The target is the bacterial FAD assembly factor SdhE.

Target sequence: MNDLETDARRTLWRSRRGLLELDLLLPPFTRARYQLLDAAERAAYRALLEREDTEIWSWLQHRTTPDAPELLSIVEAILRFNTCAAQHAELN

Starting nanobody binder, numbered sequentially along its chain: QVQLVETGGGLVQAGGSLRLSCVASGGTSSINAVGWFRQAPGKERDFVAGILIRFGVIYYQDSVKGRFTISRDNAKNTVYLQMNSLKPEDTAVYYCKAGVPPSSNPDGSYNVWGRGTLVTVSS

Predicted complex (target, then binder):
Amino acid sequence: MNDLETDARRTLWRSRRGLLELDLLLPPFTRARYQLLDAAERAAYRALLEREDTEIWSWLQHRTTPDAPELLSIVEAILRFNTCAAQHAELN
Amino acid sequence: QVQLVETGGGLVQAGGSLRLSCVASGGTSSINAVGWFRQAPGKERDFVAGILIRFGVIYYQDSVKGRFTISRDNAKNTVYLQMNSLKPEDTAVYYCKAGVPPSSNPDGSYNVWGRGTLVTVSS
């Protein structure tokens, strides 16, 4: 198992929060997209996961803005992924 | 305050179907998400299916995908779990959970649970 695969498994674990809204958004993004991110984007996502659940959720609702551009970029990637996935799920 | 009541549980033969209802009251326009969880005897409470209202996201645990369908009726403030092709391993107490703003919960938390409804699937 390579270092990226180990990192992805740990990050998937970290993406499961126990807050329903986040558990519907973060693990699917992590599973589908994390290994396709570049190193800087992966580091930004790992940094996002170290924040409090209420702070992350506030960003995802656009109620507040992350304090760093790389965090904002990753928040927008999460929202973009989940908008696309939701459209496919509704077609079922 | 948001309150959830599950109904529709009962005894059913393997291969049968049940529809669970999660009826929400008290500030229901603030509900962000609804999820179904289940707890079999001696096991942890496990995620089954969920819907994120504003994003339109629906997610299913792999073991129920293709057999269970989550849906909602906004006019009745109700989220359903249609359970088809039931198996004995689906036997559990089923709970609904709602994601809400803290101002909608008595304890200030972001999520609220229902009381649960028992589903028993006989072989």
């Amino acid at each position: 198992m390579n270092d990226l695969e180990t990192d992805a498994r740990r990050t998937l674990w970290r993406s499961r929060r126990g807050l329903l809204e986040l558990d519907l958004l973060l693990p699917p993004f992590t599973r589908a997209r994390y290994q396709l991110l570049d190193a800087a984007e992966r580091a930004a996502y790992r940094a996002l996961l170290e924040r409090e659940d209420t702070e992350i959720w506030s960003w995802l609702q656009h109620r507040t803005t992350p304090d760093a551009p790389e965090l904002l970029s990753i928040v927008e990637a999460i929202l973009r992924f989940n908008t696309c996935a939701a459209q496919h799920a509704e077609l079922n | 305050q948001v309150q959830l009541v599950e109904t529709g549980g009962g005894l059913v033969q393997a291969g049968g179907s049940l529809r669970l209802s999660c009826v929400a009251s008290g500030g229901t326009s603030s509900i962000n998400a609804v999820g179904w969880f289940r707890q079999a005897p001696g096991k942890e409470r496990d995620f089954v299916a969920g819907i994120l209202i504003r994003f339109g996201v629906i997610y299913y645990q792999d073991s129920v995908k293709g057999r269970f369908t989550i849906s909602r009726d906004n006019a009745k403030n109700t989220v359903y779990l249609q359970m088809n092709s039931l198996k004995p391993e689906d036997t559990a107490v089923y709970y609904c959970k709602a994601g809400v703003p803290p101002s909608s919960n008595p304890d200030g938390s972001y999520n609220v649970w229902g009381r649960g409804t028992l589903v028993t699937v006989s072989s």

Every structure and effect on binding described here comes from computation, not experiment.

## Trial 1

Problem: The template is the best binder so far, initially the starting sequence. Is mutating its glycine 99 to tyrosine predicted to tighten binding?

Solution: No, predicted binding is far weaker, and the template stays. Gly99, in CDR3, only grazes target Leu20 and Glu21. The variant has no reliable pose, suggesting that a ring cannot fit here.

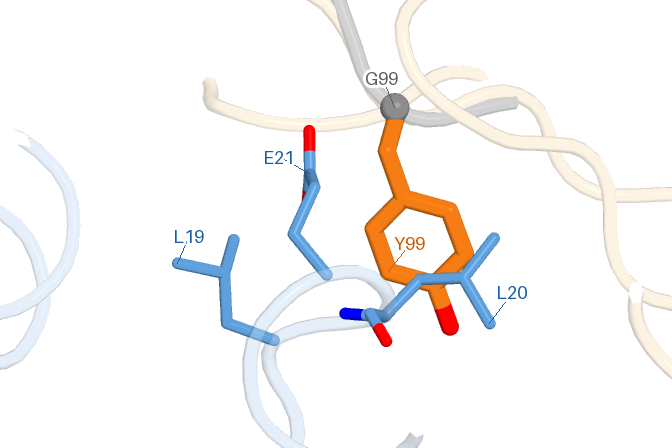
Glycine 99 to tyrosine, overlaid on the earlier pose, with the old residue gray, the new orange, and target Leu19, Leu20 and Glu21 blue. These views use one predicted model apiece and draw its polar contacts as dashes; only those that persist from model to model count as bonds in the text.

## Trial 2

Problem: Does tyrosine 59 to histidine give tighter, looser or the same predicted binding?

Solution: Tighter, making this the template. In CDR2, Tyr59 rests on target Pro28 and hydrogen-bonds to Arg31. Histidine gives up Arg31 but keeps Pro28, packs against Leu24, and hydrogen-bonds to Asn82 and the Leu24 backbone. Its compact polar ring seems to suit this mixed surface.

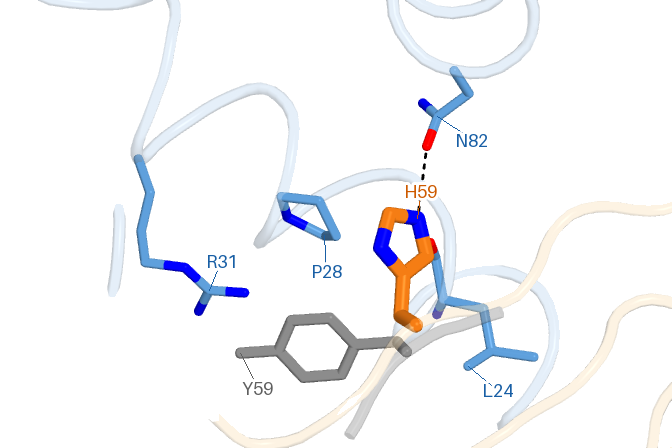
Tyrosine 59 to histidine, with target Leu24, Pro28, Arg31 and Asn82.

## Trial 3

Problem: Are glycine 35 to isoleucine and histidine 59 to lysine together expected to hurt binding?

Solution: Yes, predicted binding suffers badly. In CDR1, Ile35 presses on target Leu20 and Leu24, where glycine just brushed Leu20, while binder Ala33 loses Leu20. Lys59 keeps histidine's contacts except the bond to the target's Leu24 backbone. Either mutation could be responsible.

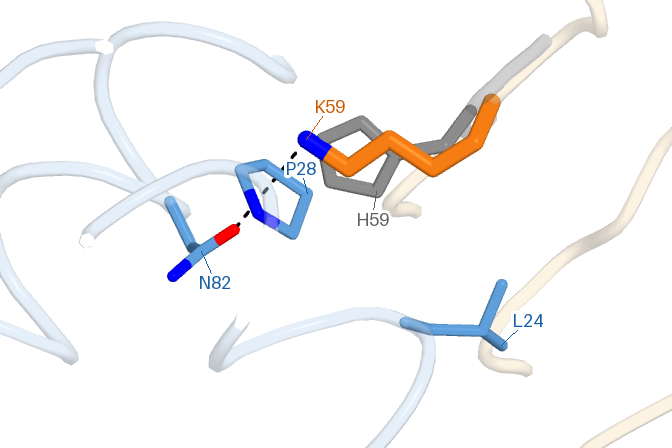
Histidine 59 to lysine, with target Leu24, Pro28 and Asn82.

## Trial 4

Problem: With glycine 50 to methionine and isoleucine 51 to leucine, is the binder predicted to be stronger?

Solution: No, it is predicted to be much weaker. Both original CDR2 residues lightly touch target Leu24, and the variant cannot be placed with confidence. Crowding by methionine is plausible, but this trial cannot separate the mutations.

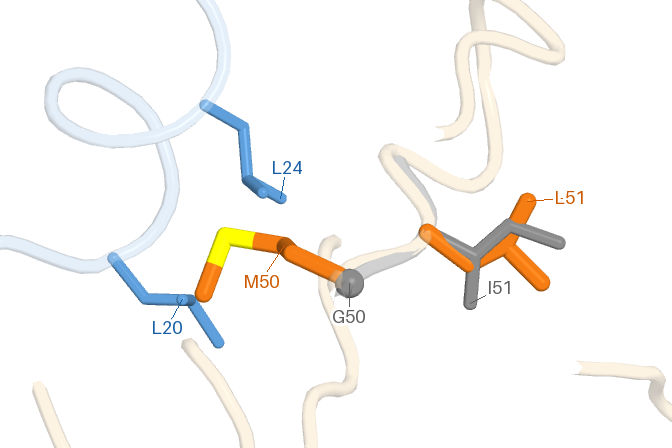
Glycine 50 to methionine and isoleucine 51 to leucine, overlaid on the earlier pose, with target Leu20 and Leu24.

## Trial 5

Problem: Is tyrosine 110 to phenylalanine modelled to bind more tightly?

Solution: No, modelled binding is essentially unchanged, so tyrosine stays. Either CDR3 ring lies against target Leu19 and Thr54, suggesting that the hydroxyl adds little.

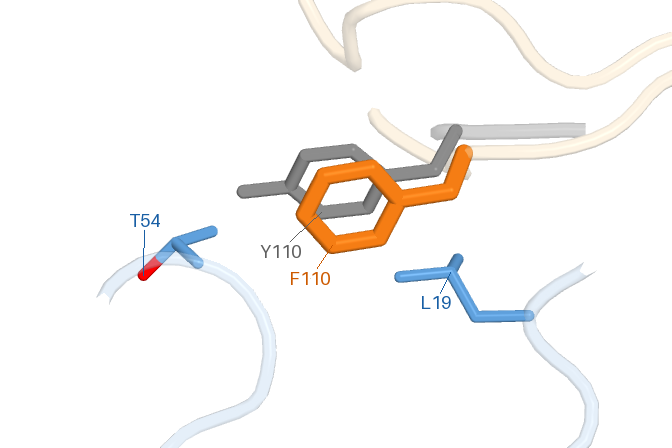
Tyrosine 110 to phenylalanine, with target Leu19 and Thr54.

## Trial 6

Problem: What is the computed verdict on glycine 99 to proline: tighter, looser or the same?

Solution: Looser. Proline packs against target Leu20 and Glu21 more fully than glycine, but binder Asn32 loses target Trp57, and binder His59 loses its bond to target Asn82. The rigid residue may shift how the binder sits.

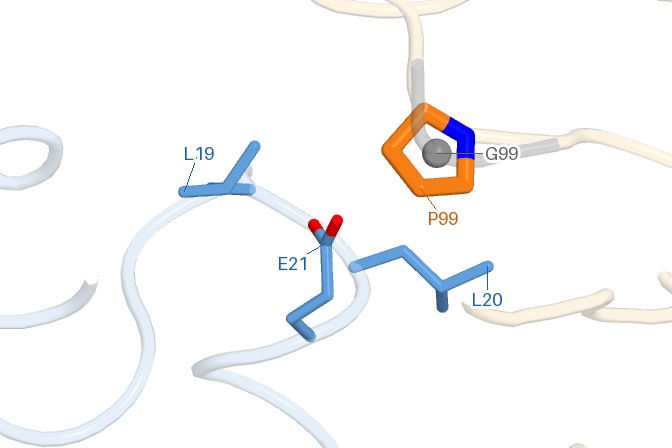
Glycine 99 to proline, with target Leu19, Leu20 and Glu21.

## Trial 7

Problem: Is glycine 99 to serine expected to harm binding?

Solution: Yes, predicted binding suffers. Serine turns a glancing contact into a hydrogen bond with target Glu21, so the contacts do not explain the loss. Perhaps the loop needs glycine's small size or backbone freedom.

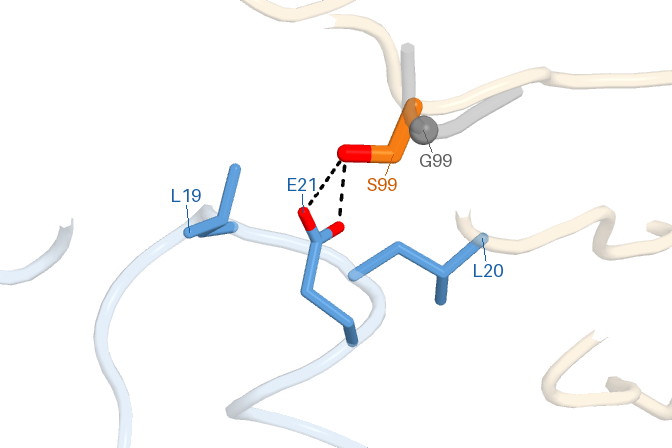
Glycine 99 to serine, with target Leu19, Leu20 and Glu21.

## Trial 8

Problem: Does glycine 108 to aspartate make a stronger predicted binder?

Solution: Yes, far stronger, and it becomes the template. Gly108, in CDR3, has no lasting target contact, whereas aspartate packs against and hydrogen-bonds to target Thr54. Binder Asp107 gains a salt bridge with target Arg63, and binder Ser109 meets target Leu19, although binder Leu52 loses target Leu24. The new bond may anchor the whole loop.

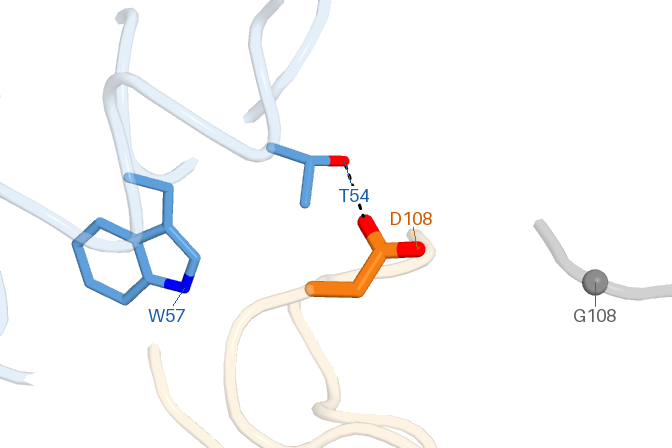
Glycine 108 to aspartate, with the old binder overlaid on the new pose, beside target Thr54 and Trp57.

## Trial 9

Problem: Do asparagine 32 to glutamine and glycine 99 to leucine together tighten predicted binding?

Solution: No, it is far weaker, with no dependable pose. In the template, CDR1's Asn32 hydrogen-bonds to target Glu21 and packs against it and Trp57. Earlier results make replacing Gly99 suspect, but the longer glutamine could also contribute.

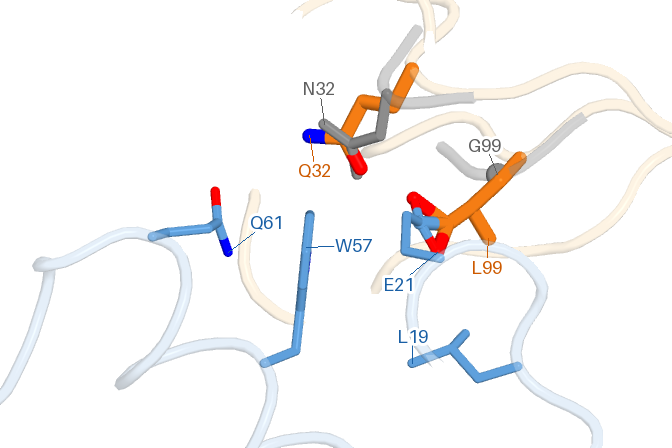
Asparagine 32 to glutamine and glycine 99 to leucine, with target Leu19, Glu21, Trp57 and Gln61.

## Trial 10

Problem: Is predicted binding tighter, looser or the same with asparagine 32 to tyrosine and proline 106 to threonine?

Solution: Looser. Tyr32 keeps target Trp57 but trades the Glu21 bond for one to Gln61. In CDR3, Thr106 loses proline's faint contact with target Gln61 and Arg63. The binder's Asp107 salt bridge and Ser109 packing also vanish, so the new bond apparently fails to compensate.

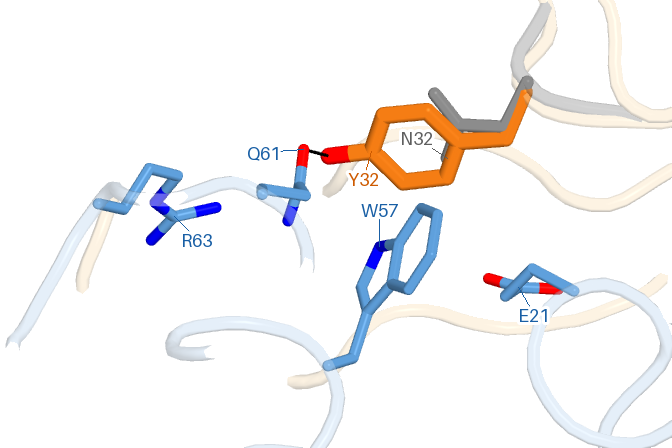
Asparagine 32 to tyrosine, with target Glu21, Trp57, Gln61 and Arg63.

## Trial 11

Problem: Is glycine 99 to lysine predicted to hurt binding?

Solution: Yes, severely. Lysine might seem a natural partner for target Glu21, which glycine skims, but no trustworthy pose emerges. Opposite charge probably cannot help where a side chain is not tolerated.

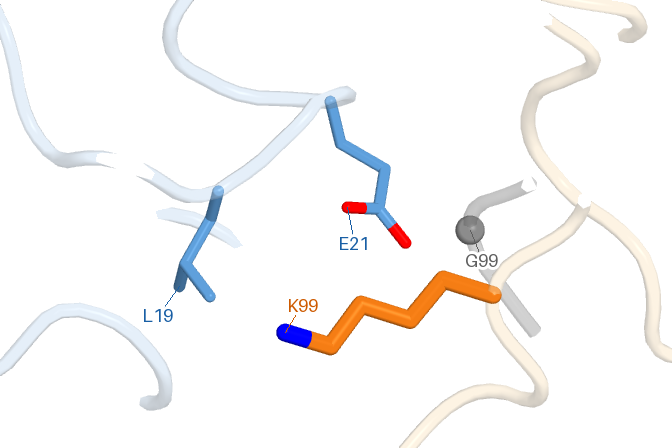
Glycine 99 to lysine, with target Leu19 and Glu21.

## Trial 12

Problem: Do valine 34 to tryptophan and phenylalanine 55 to tyrosine make a stronger predicted binder?

Solution: Yes, stronger, and both enter the template. In CDR2, Phe55 lies against target Trp57 and Leu79. Tyrosine keeps Leu79, exchanges Trp57 for Thr83, and hydrogen-bonds to the Leu60 backbone, a bond phenylalanine's ring cannot offer. CDR1's Trp34 only brushes target Leu20, as valine does, and Leu24. Binder Leu52 gains target Trp57, and binder Lys97 gains target Leu20. Neither mutation can be credited alone.

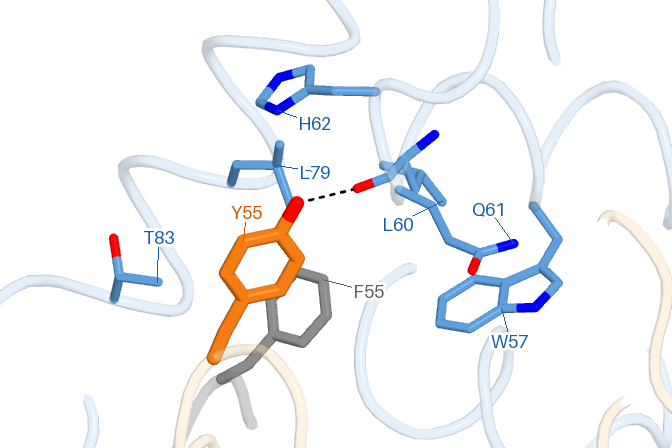
Phenylalanine 55 to tyrosine, with target Trp57, Leu60, Gln61, His62, Leu79 and Thr83.

## Trial 13

Problem: Is glycine 50 to aspartate expected to bind more tightly?

Solution: No, predicted binding is far weaker, and the pose is uncertain. Gly50 sits just against target Leu24, where aspartate would likely add both unwanted bulk and a charge on a hydrophobic surface.

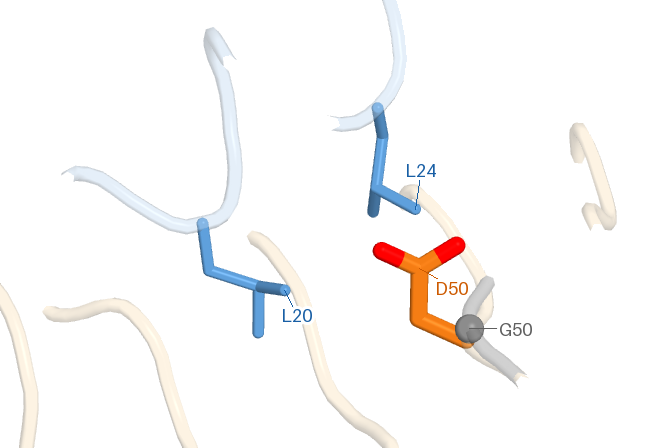
Glycine 50 to aspartate, overlaid on the earlier pose, with target Leu20 and Leu24.

## Trial 14

Problem: Does proline 106 to threonine alone leave predicted binding tighter, looser or the same?

Solution: About the same, so proline stays. Its slight contact with target Gln61 and Arg63 disappears, as does binder Ser109's packing on target Leu19, at little apparent cost. This points to Tyr32 as the problem in trial 10, although the template has since changed.

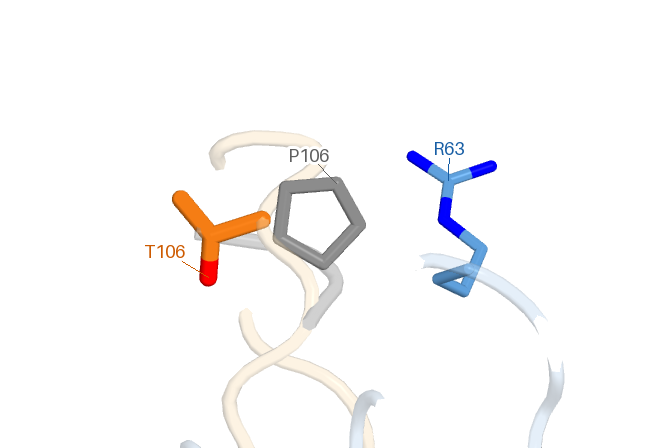
Proline 106 to threonine, with target Arg63.

## Trial 15

Problem: On the current template, is glycine 99 to lysine expected to damage binding?

Solution: Yes, predicted binding again falls sharply, with no convincing pose. The newer mutations apparently create no room where glycine meets target Leu20 and Glu21.

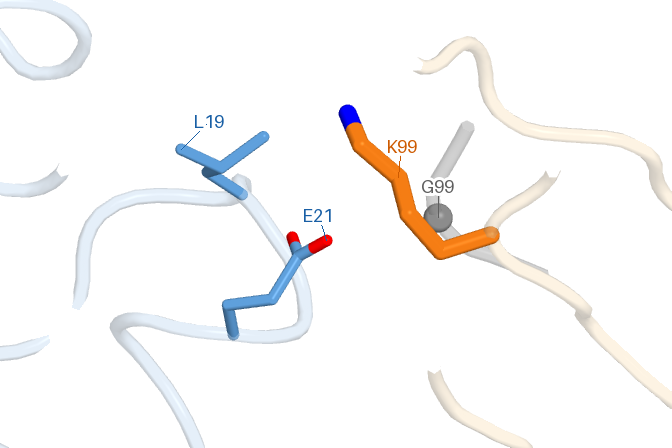
Glycine 99 to lysine, with target Leu19 and Glu21.

## Trial 16

Problem: Does reverting histidine 59 to tyrosine give a stronger predicted binder?

Solution: No, an equivalent one, so histidine stays. Both rings pack against target Leu24 and Pro28. Tyrosine loses the Leu24 backbone bond but reaches Leu91 and hydrogen-bonds to Asn82, which histidine no longer does in this template. Histidine's earlier advantage seems to depend on context.

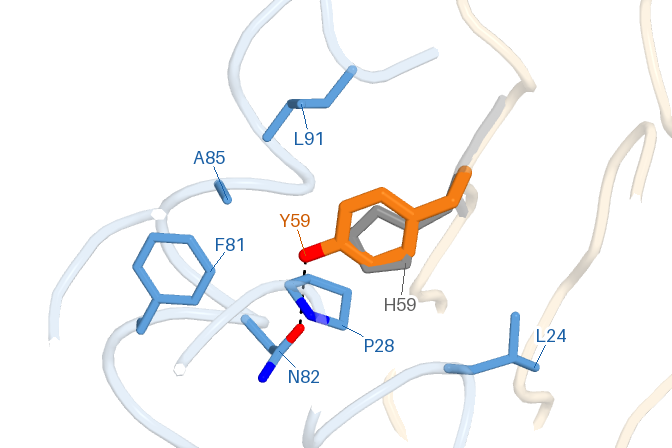
Histidine 59 to tyrosine, with target Leu24, Pro28, Phe81, Asn82, Ala85 and Leu91.

## Trial 17

Problem: Does glycine 50 to methionine alone tighten computed binding?

Solution: No, it is far weaker. Methionine packs against target Leu20 and Leu24, well beyond glycine's light touch, but binder Phe47 loses target Leu24 and binder Asn32 loses target Trp57. Binder Arg54 moves away from the like-charged target Arg63, without rescuing the result. Even hydrophobic bulk seems to wedge the surfaces apart.

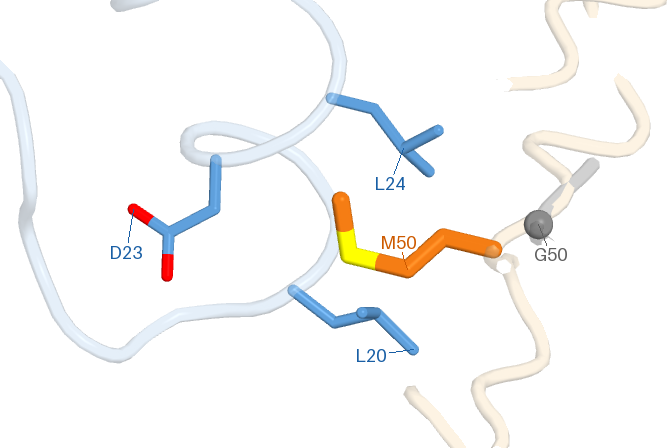
Glycine 50 to methionine, with target Leu20, Asp23 and Leu24.

## Trial 18

Problem: Do glycine 35 to arginine and proline 106 to leucine give tighter, looser or the same predicted binding?

Solution: Much looser, with no reliable pose. Gly35 grazes target Leu20, and Pro106 grazes target Gln61 and Arg63. Since position 106 tolerates threonine, a large charged residue beside the target's leucine is the likelier cause, though it is not tested alone.

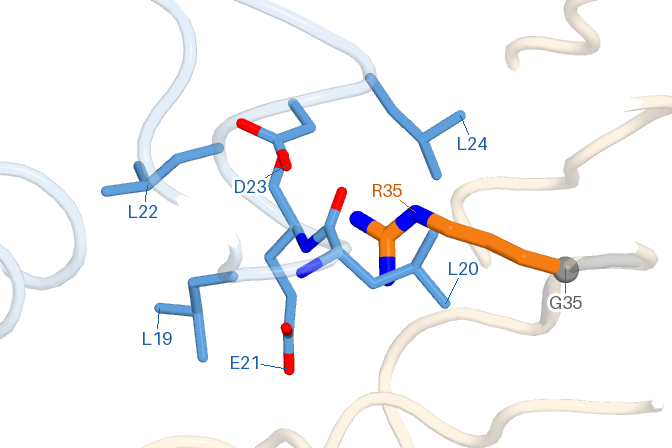
Glycine 35 to arginine, overlaid on the earlier pose, with target Leu19, Leu20, Glu21, Leu22, Asp23 and Leu24.

## What the target wants

The best design is the template from trial 12, carrying Trp34, Tyr55, His59 and Asp108. It has a confidently modelled interface and is predicted to bind far better than the start.

Final sequence: QVQLVETGGGLVQAGGSLRLSCVASGGTSSINAWGWFRQAPGKERDFVAGILIRYGVIHYQDSVKGRFTISRDNAKNTVYLQMNSLKPEDTAVYYCKAGVPPSSNPDDSYNVWGRGTLVTVSS

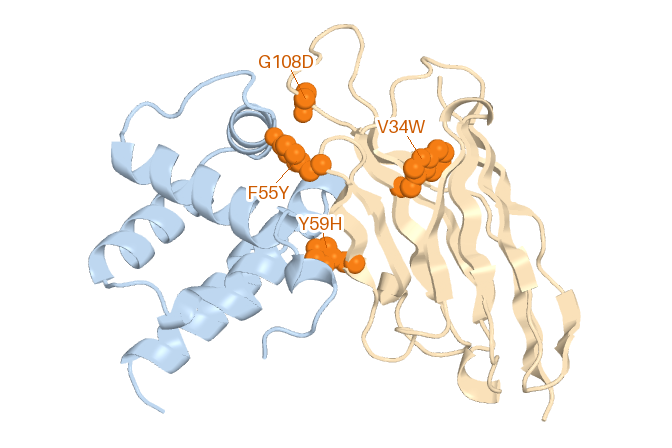
The final complex, with the target pale blue, the binder pale orange, and side chains that differ from the start as orange spheres.

The predictions favor close hydrophobic packing over the target's Leu20, Leu24 and Leu25, supplied by binder Ala33, Leu52 and the framework's Phe37 and Phe47. Around this patch, they favor well-placed polar groups on the binder: Asn32 for target Glu21, Lys97 for the target's Gly18 backbone, Asp107 for target Arg63, and above all Asp108 for target Thr54. Binder position 59 suits histidine or tyrosine against target Leu24 and Pro28. Tyr55 pairs ring packing with a bond to the target's Leu60 backbone, though it is only tested alongside Trp34.

The predictions argue against replacing binder Gly50 or Gly99, even when the replacement adds contacts. Less certainly, they discourage enlarging binder Gly35 or Asn32, which are only mutated together with other positions.